Designing a minibinder against a Roseburia DUF4288 protein

The target is a DUF4288 domain-containing protein from Roseburia sp. 1XD42-69, possibly a single domain of the full protein.

Target sequence: MKYYHAAPREIMVKIAGEGIIKKSWDGMVYLCKEAVDSCKFLIMRGMKEMSVIEIELDENEVAESYDHSEAFFKCKAYMHNGDIKLTGKERIWDYSFNV

Its site combines helix residues, including F41, L42, M44 and R45, strand residues such as H5 and Y30, and loops carrying P8, S24, W25, D26 and D67. The binder is a helical protein of 83 residues.

Starting design: MESIIERLIARIEEDPDAGPMLVAVLEQLRELRDELRTGSGSEEARRRRRRELAYMLREMRRRAERHNPELAELIAEVIRYLQ

In silico complex, binder last:
């Protein structure tokens, strides 16, 4: 199953160089099932420039997050418990959002 | 007091986390900061904001304790300020 993680571009460079997505403040890595959806939470924090990485995970490696309004954001969010190790073959690309 | 709010805002802004909880927490912290700087807003709105923020921070603190105890302690300081 394909999942998408967004990060600021400079952080994504570090992720690719180290080969790992490190867990966040609560021990989780946050994901979405669509690339643009993964960007929505960073956009709402005020970010305009970010990168997305496409990651293959089994459905049993992720849990759904209910921290947000699906009605407002029009998406579901998922979380992986702990760091995600990369294969080095993952697709990475950039997004720029206007305001 | 204002510096502790600003410290937590800065700490959250440094976190590259793409997850949804930080969106709501950051919004409320920024509004509290602006309230403290200007004194604007009704007493009812101020009380509601502080109550809602304290609720979210208690949940955030609980989830941070295992993986980021320094963040959890900073959150605890802000919760004490809101009480």
């Amino acid at each position: 199953m394909k999942y998408y993680h967004a990060a600021p571009r400079e952080i994504m460079v570090k992720i690719a160089g180290e080969g790992i997505i490190k867990k966040s403040w609560d021990g989780m890595v946050y994901l979405c099932k669509e690339a643009v959806d993964s960007c929505k939470f960073l956009i709402m924090r005020g970010m305009k420039e970010m990168s997305v990485i496409e990651i293959e995970l089994d459905e049993n490696e992720v849990a759904e997050s209910y921290d947000h309004s699906e009605a407002f954001f029009k998406c579901k969010a998922y979380m992986h418990n702990g760091d995600i190790k990369l294969t080095g073959k993952e697709r990475i690309w950039d997004y720029s959002f206007n305001v | 007091m204002e510096s502790i709010i600003e410290r937590l805002i800065a700490r959250i802004e440094e976190d590259p986390d793409a997850g949804p909880m930080l969106v709501a927490v950051l919004e409320q912290l920024r509004e509290l900061r602006d309230e403290l700087r200007t004194g604007s807003g009704s007493e009812e709105a101020r009380r509601r904001r502080r109550r809602e923020l304290a609720y979210m921070l208690r949940e955030m603190r609980r989830r941070a304790e295992r993986h980021n105890p320094e963040l959890a302690e900073l959150i605890a300081e802000v919760i004490r300020y809101l009480q």

The binder meets the site with its second and third helices and the loop leading into the second. Each variant is made from the best design so far and compared with it. Every structure and every answer labelled Prediction reflects how a computer model sees the interface, and none is a laboratory measurement.

What happens if the binder takes P20K and R63L together? P20 rests against target Y30, F41, D67 and H68. R63 lies against target W25, forms salt bridges with D26 and D67, and hydrogen-bonds to Y30.

Prediction: Predicted affinity decreases sharply, and the model cannot place the binder reliably. Leucine cannot supply arginine's polar bonds, and lysine may fit poorly where a compact ring sat. Either change could be responsible.

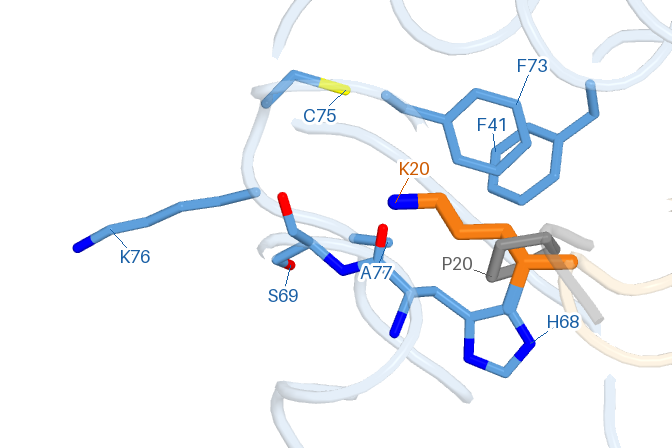
P20K near target F41, H68 and A77, with the old side chain gray, the new one orange and target residues blue. In every panel, a dashed line is a polar contact in that particular model; only those that persist from model to model count as bonds in the text.

How does D17F fare? The binder's loop aspartate touches target S24, W25 and Y30, hydrogen-bonds to W25, and bonds to R45 through its backbone.

Prediction: It is far inferior by the score, with no dependable bound structure. A large ring without hydrogen-bonding groups probably cannot replace a small polar side chain here.

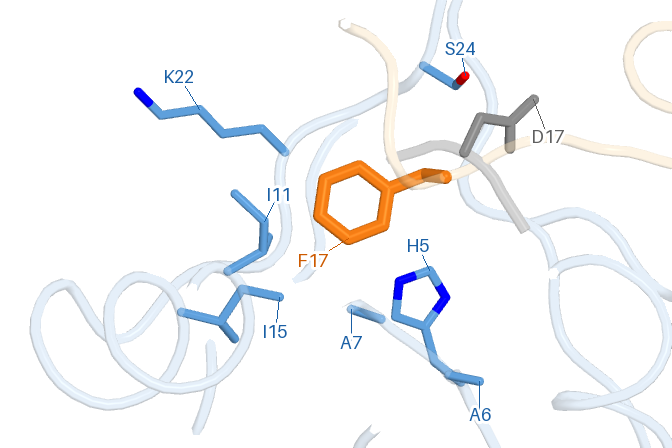
D17F with target H5, I11 and S24.

What about G19S, in the same binder loop? The glycine only grazes target Y30 and F41.

Prediction: Predicted affinity increases, and G19S is carried forward. Serine hydrogen-bonds to target W25 and rests against Y30, which may outweigh a few contacts lost elsewhere in the loop, to target S24 and I11.

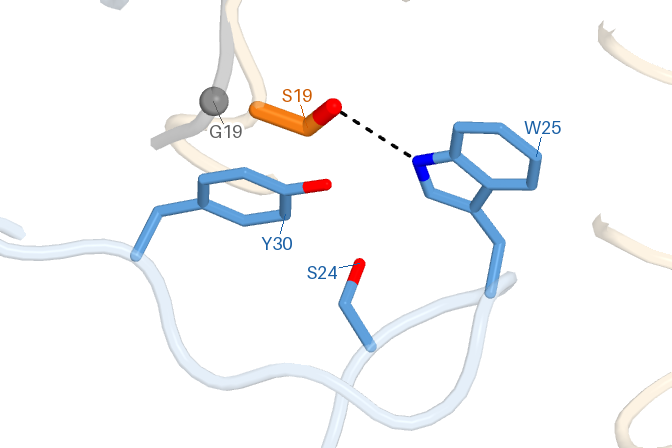
G19S beside target S24, W25 and Y30.

Suppose we now combine S19M with R30E. Where does that leave the binder? S19 has the contacts just described, while R30, in the second helix, only brushes target R45.

Prediction: The pair is predicted to be very harmful, and the binder's placement becomes uncertain. Methionine may crowd the space beside target W25 and Y30, but the charge reversal could also contribute.

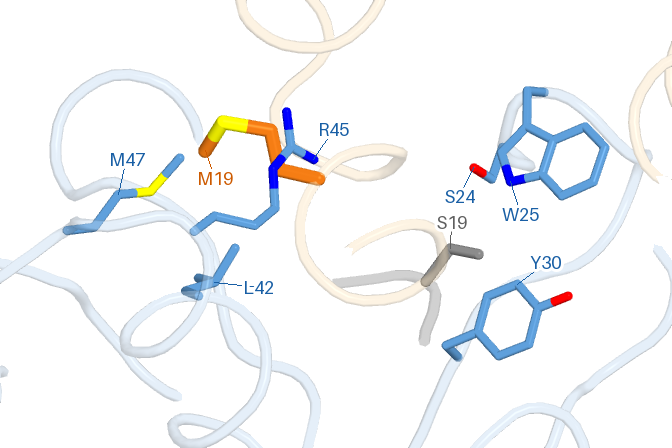
S19M laid onto the earlier design's pose, near target W25, Y30 and L42.

What do V23A and Y81E do together? Binder V23, in the second helix, leans on target F41 and R45. Y81, in the fourth, has no lasting contact with the target.

Prediction: This variant is superior by the score, and both changes are kept. A23 touches target M44 as well as F41 and R45, while E81 stays clear of the interface. Binder D17, L26 and E27 gain contacts with target S24, R45 and M44, respectively. A smaller side chain may let the helix settle closer, though neither change is tested alone.

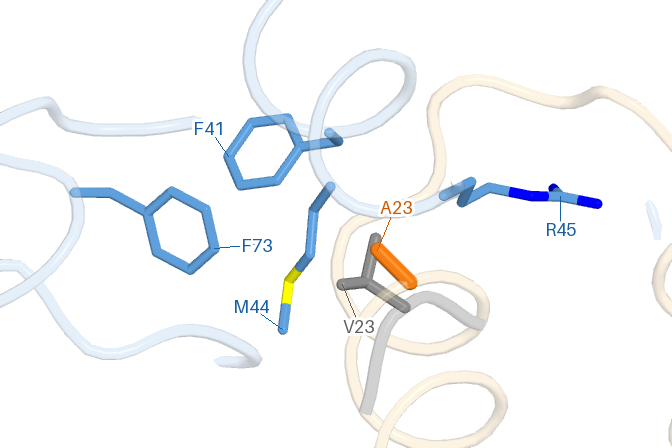
V23A facing target F41, M44 and R45.

How does the binder respond to R30K? In the best design so far, R30 hydrogen-bonds to the backbone of target R45.

Prediction: Predicted affinity stays about the same, and arginine remains. Lysine makes no consistent target contact, so the hydrogen bond appears to add little.

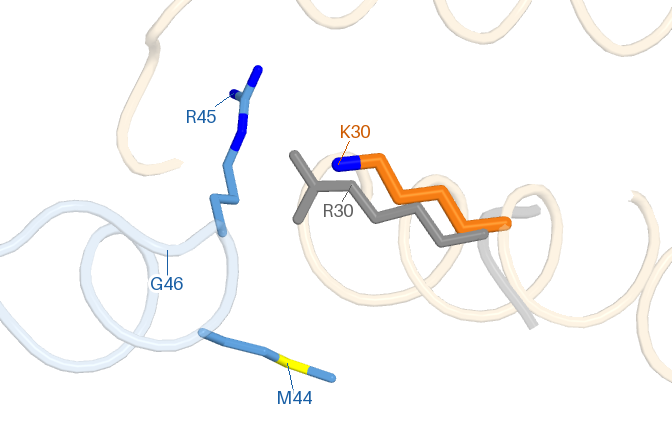
R30K near target M44, R45 and G46.

What follows from E13D with P16I? Binder E13, in the first helix, skims target R45, and P16, in the loop, sits against target P8.

Prediction: Predicted affinity decreases steeply. D13 still skims R45, and I16 reaches both P8 and M47, but binder D17 loses touch with target S24. Losing proline's rigidity may unsettle the loop, although this variant cannot separate the two changes.

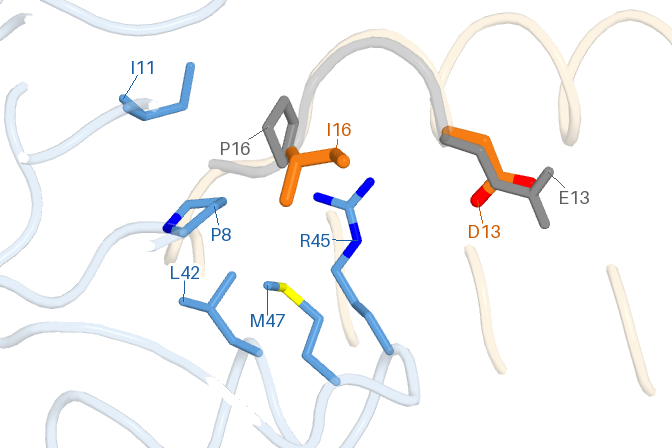
P16I and E13D with target P8, R45 and M47.

What if S19G restores the binder's original glycine? The serine still hydrogen-bonds to target W25 and touches Y30.

Prediction: The reversal is predicted to be harmless but brings no gain, so serine stays. Glycine makes only faint contact with Y30 and F41. Binder D17 now touches target W25 and Y30, perhaps compensating, though it also nears the like-charged D26. Serine's earlier advantage seems to depend on the rest of the design.

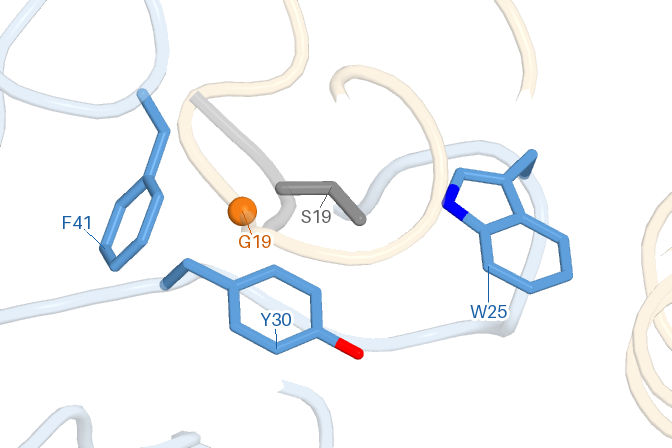
S19G beside target W25, Y30 and F41.

Next, what does N68E do? This binder asparagine, in the loop after the third helix, just reaches target W25.

Prediction: The two designs are about level by the score, and the change is not kept. Glutamate lies more fully against W25, but this extra contact apparently counts for little.

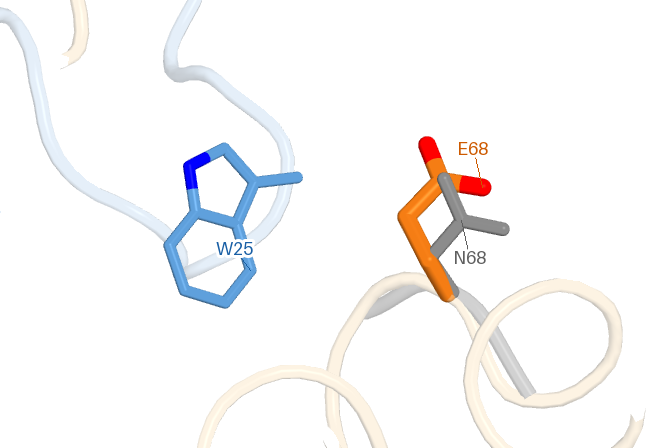
N68E next to target W25.

And E13Q together with M21L? Binder E13 makes only glancing contact with target R45, while M21, in the second helix, lies against target W25 and D67.

Prediction: The variant is far inferior by the score. Both new residues keep the same partners, and binder S19 gains contact with W25, so the contacts do not explain the result. Branched leucine may fit less well than flexible methionine, but its effect is not isolated.

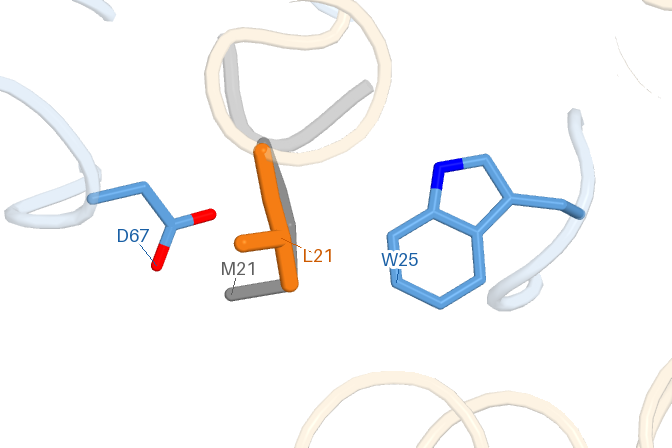
M21L with target W25 and D67.

What does E13D do on its own? The binder's glutamate, again, only brushes target R45.

Prediction: Predicted affinity is essentially unchanged, and E13 stays. Aspartate brushes R45 in the same way. This points to P16I as the likely cause of the earlier loss when the two were combined.

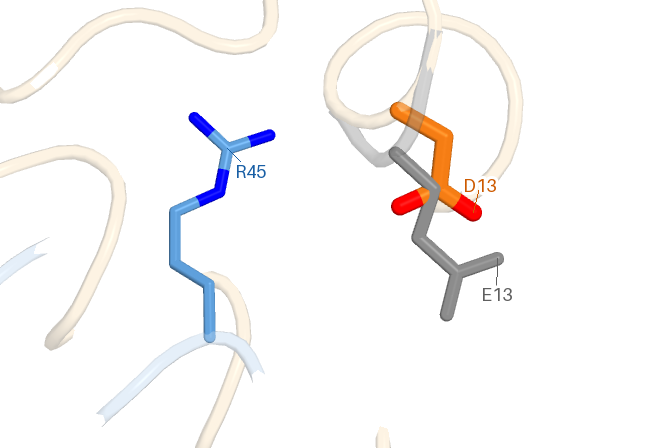
E13D near target R45.

How about P16A? The binder's proline rests against target P8.

Prediction: This change is predicted to be harmful. Alanine still touches P8, so the explanation may lie in the backbone. Both replacements tried here, one small and one larger, give up the ring that restrains the loop.

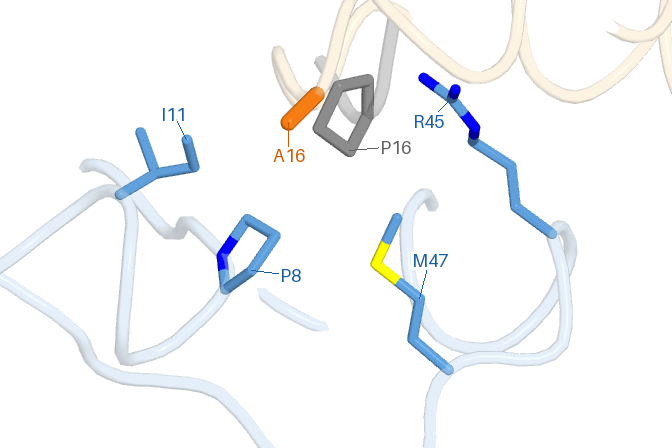
P16A with target P8, I11 and R45.

What happens with I12D, in the binder's first helix? The isoleucine hydrogen-bonds to target R45 through its backbone.

Prediction: Predicted affinity decreases greatly. Aspartate forms a salt bridge with R45, but the surrounding contacts rearrange. Despite some gains, binder D15 loses its backbone bond to R45, A18 leaves target L42, and L22 shifts from target W25 to R45. Isoleucine probably supports the local fold in a way that a charged side chain cannot.

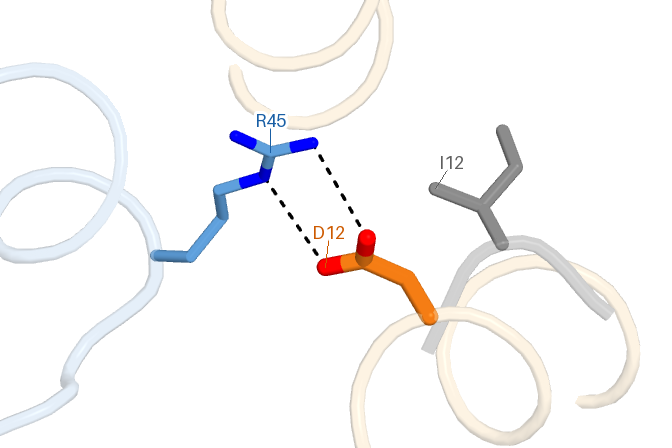
I12D beside target R45.

Where does R30Q take us? Binder R30 still hydrogen-bonds to the backbone of target R45.

Prediction: It is predicted to be harmless, with no advantage over arginine, which stays. Glutamine has no persistent target contact, and binder D17 loses contact with target S24. As with lysine, the bond seems dispensable.

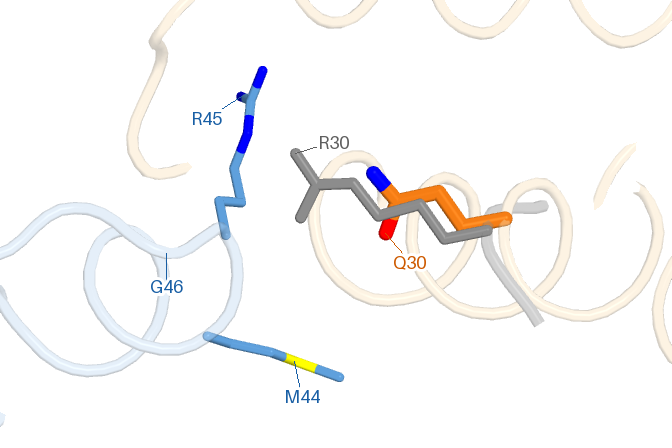
R30Q near target M44, R45 and G46.

What is the effect of A18P? This binder loop alanine touches target L42.

Prediction: The change is predicted to be helpful and is carried forward. Proline contacts target H5 and Y30 as well as L42. Binder D15 gains contact with target S24 and a hydrogen bond to the W25 backbone, while D17 trades a hydrogen bond to S24 for one to the Y30 backbone. The ring likely fills a hollow while holding the loop in a suitable shape.

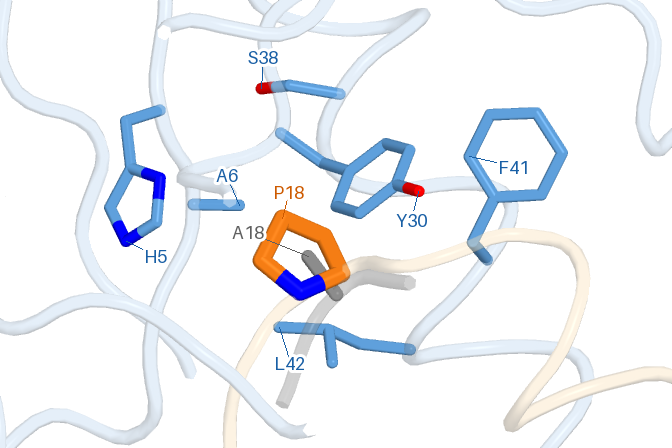
A18P among target H5, Y30 and L42.

How do L26F and A64V fare as a pair? Binder L26, in the second helix, lies along target R45, and A64, in the third, touches target W25.

Prediction: They are far inferior by the score. Both keep their partners, and binder H67 gains a hydrogen bond to the backbone of target D26, so the contacts offer no clear explanation. Added bulk at either position may strain the fit.

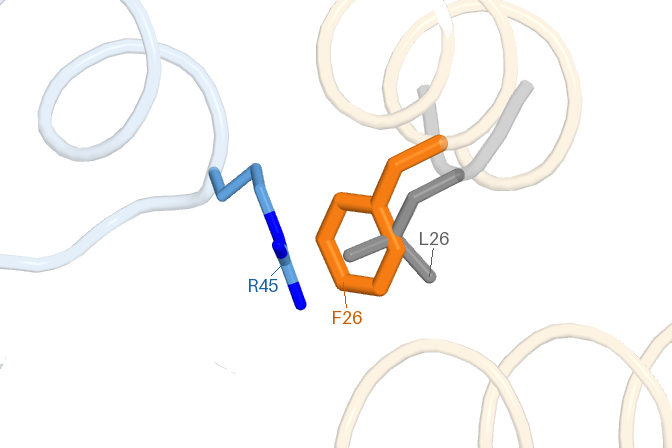
L26F next to target R45.

What of P18Y with A24W? Binder P18 nestles against target H5, Y30 and L42, while A24, in the second helix, only grazes target M44.

Prediction: Predicted affinity decreases drastically, and no trustworthy complex emerges. Tyrosine may overfill a space that accepts alanine or proline, though the bulky tryptophan could also be the cause.

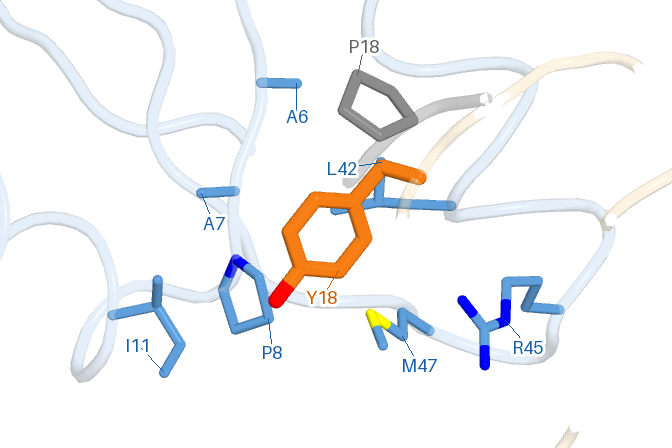
P18Y with target P8, I11, L42 and R45.

What does S19D do? The binder's serine hydrogen-bonds to target W25 and sits against Y30.

Prediction: The change is predicted to be strongly harmful. Aspartate keeps those interactions but brings a negative charge close to target D26 and D67. Binder D17 loses its bond to the Y30 backbone, and other contacts shift. Repulsion is a likely cause, since neutral glycine and serine are both tolerated.

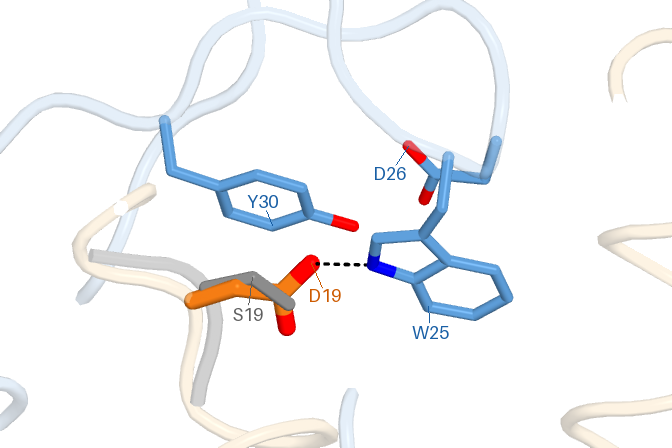
S19D near target W25, D26 and Y30.

How does the binder take D17P? The aspartate now touches target S24 and Y30, hydrogen-bonds to the Y30 backbone, and bonds through its own backbone to R45.

Prediction: The variant is far inferior by the score, and the model finds no convincing placement. Like phenylalanine, proline lacks aspartate's polar side chain, and it may also force an unsuitable bend in the loop.

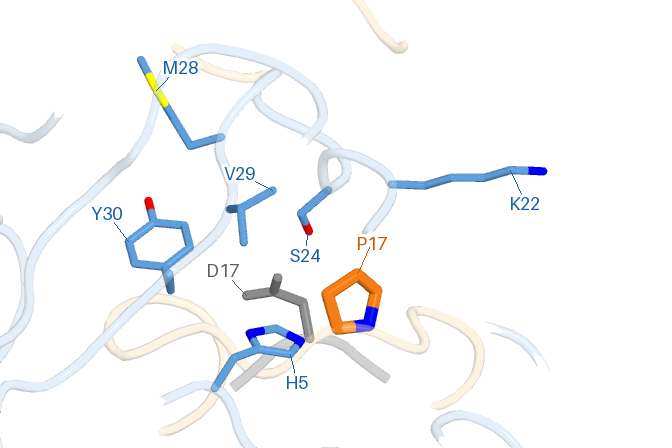
D17P with target S24, V29 and Y30.

The best design overall carries A18P, G19S, V23A and Y81E. It is far superior to the start by the score, and its interface is predicted with confidence.

Final design: MESIIERLIARIEEDPDPSPMLAAVLEQLRELRDELRTGSGSEEARRRRRRELAYMLREMRRRAERHNPELAELIAEVIRELQ

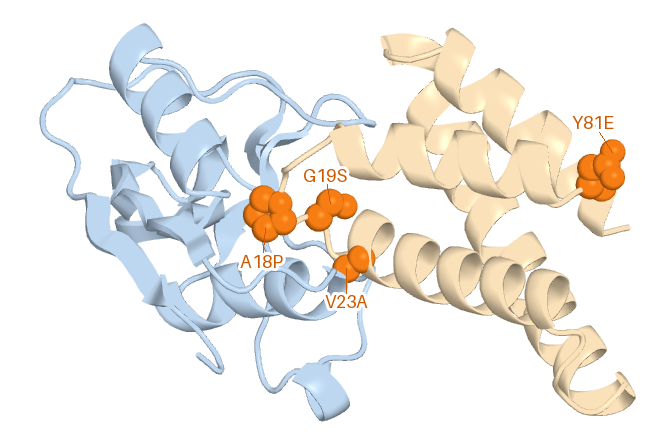
The final complex, with the target pale blue, the binder pale orange and side chains that differ from the start as orange spheres.

So what does this target want from a binder? The predictions favor a firmly shaped loop: proline at binder position 16 against target P8, aspartate at 17 beside S24 and Y30, proline at 18 against H5, Y30 and L42, and a small neutral residue at 19. Hydrophobic I12 appears to support this arrangement, and the backbones of binder I12, D15 and D17 hold target R45.

The favored helices set binder P20 against target Y30 and F41, and a small A23 against F41, M44 and R45, though A23 is only tested alongside Y81E. Binder M21, L22, M60 and A64 surround target W25 with nonpolar side chains, while R63 pairs with target D26 and D67. Evidence for individual helix residues comes mostly from contacts and paired changes. Binder positions 13, 30 and 68 tolerate the single changes tried.

The predictions argue against negative charge at binder positions 12 and 19, against replacing P16 or D17, and, less certainly, against extra bulk at the interface. They favor keeping the loop's fit intact over adding a contact or salt bridge that disturbs it.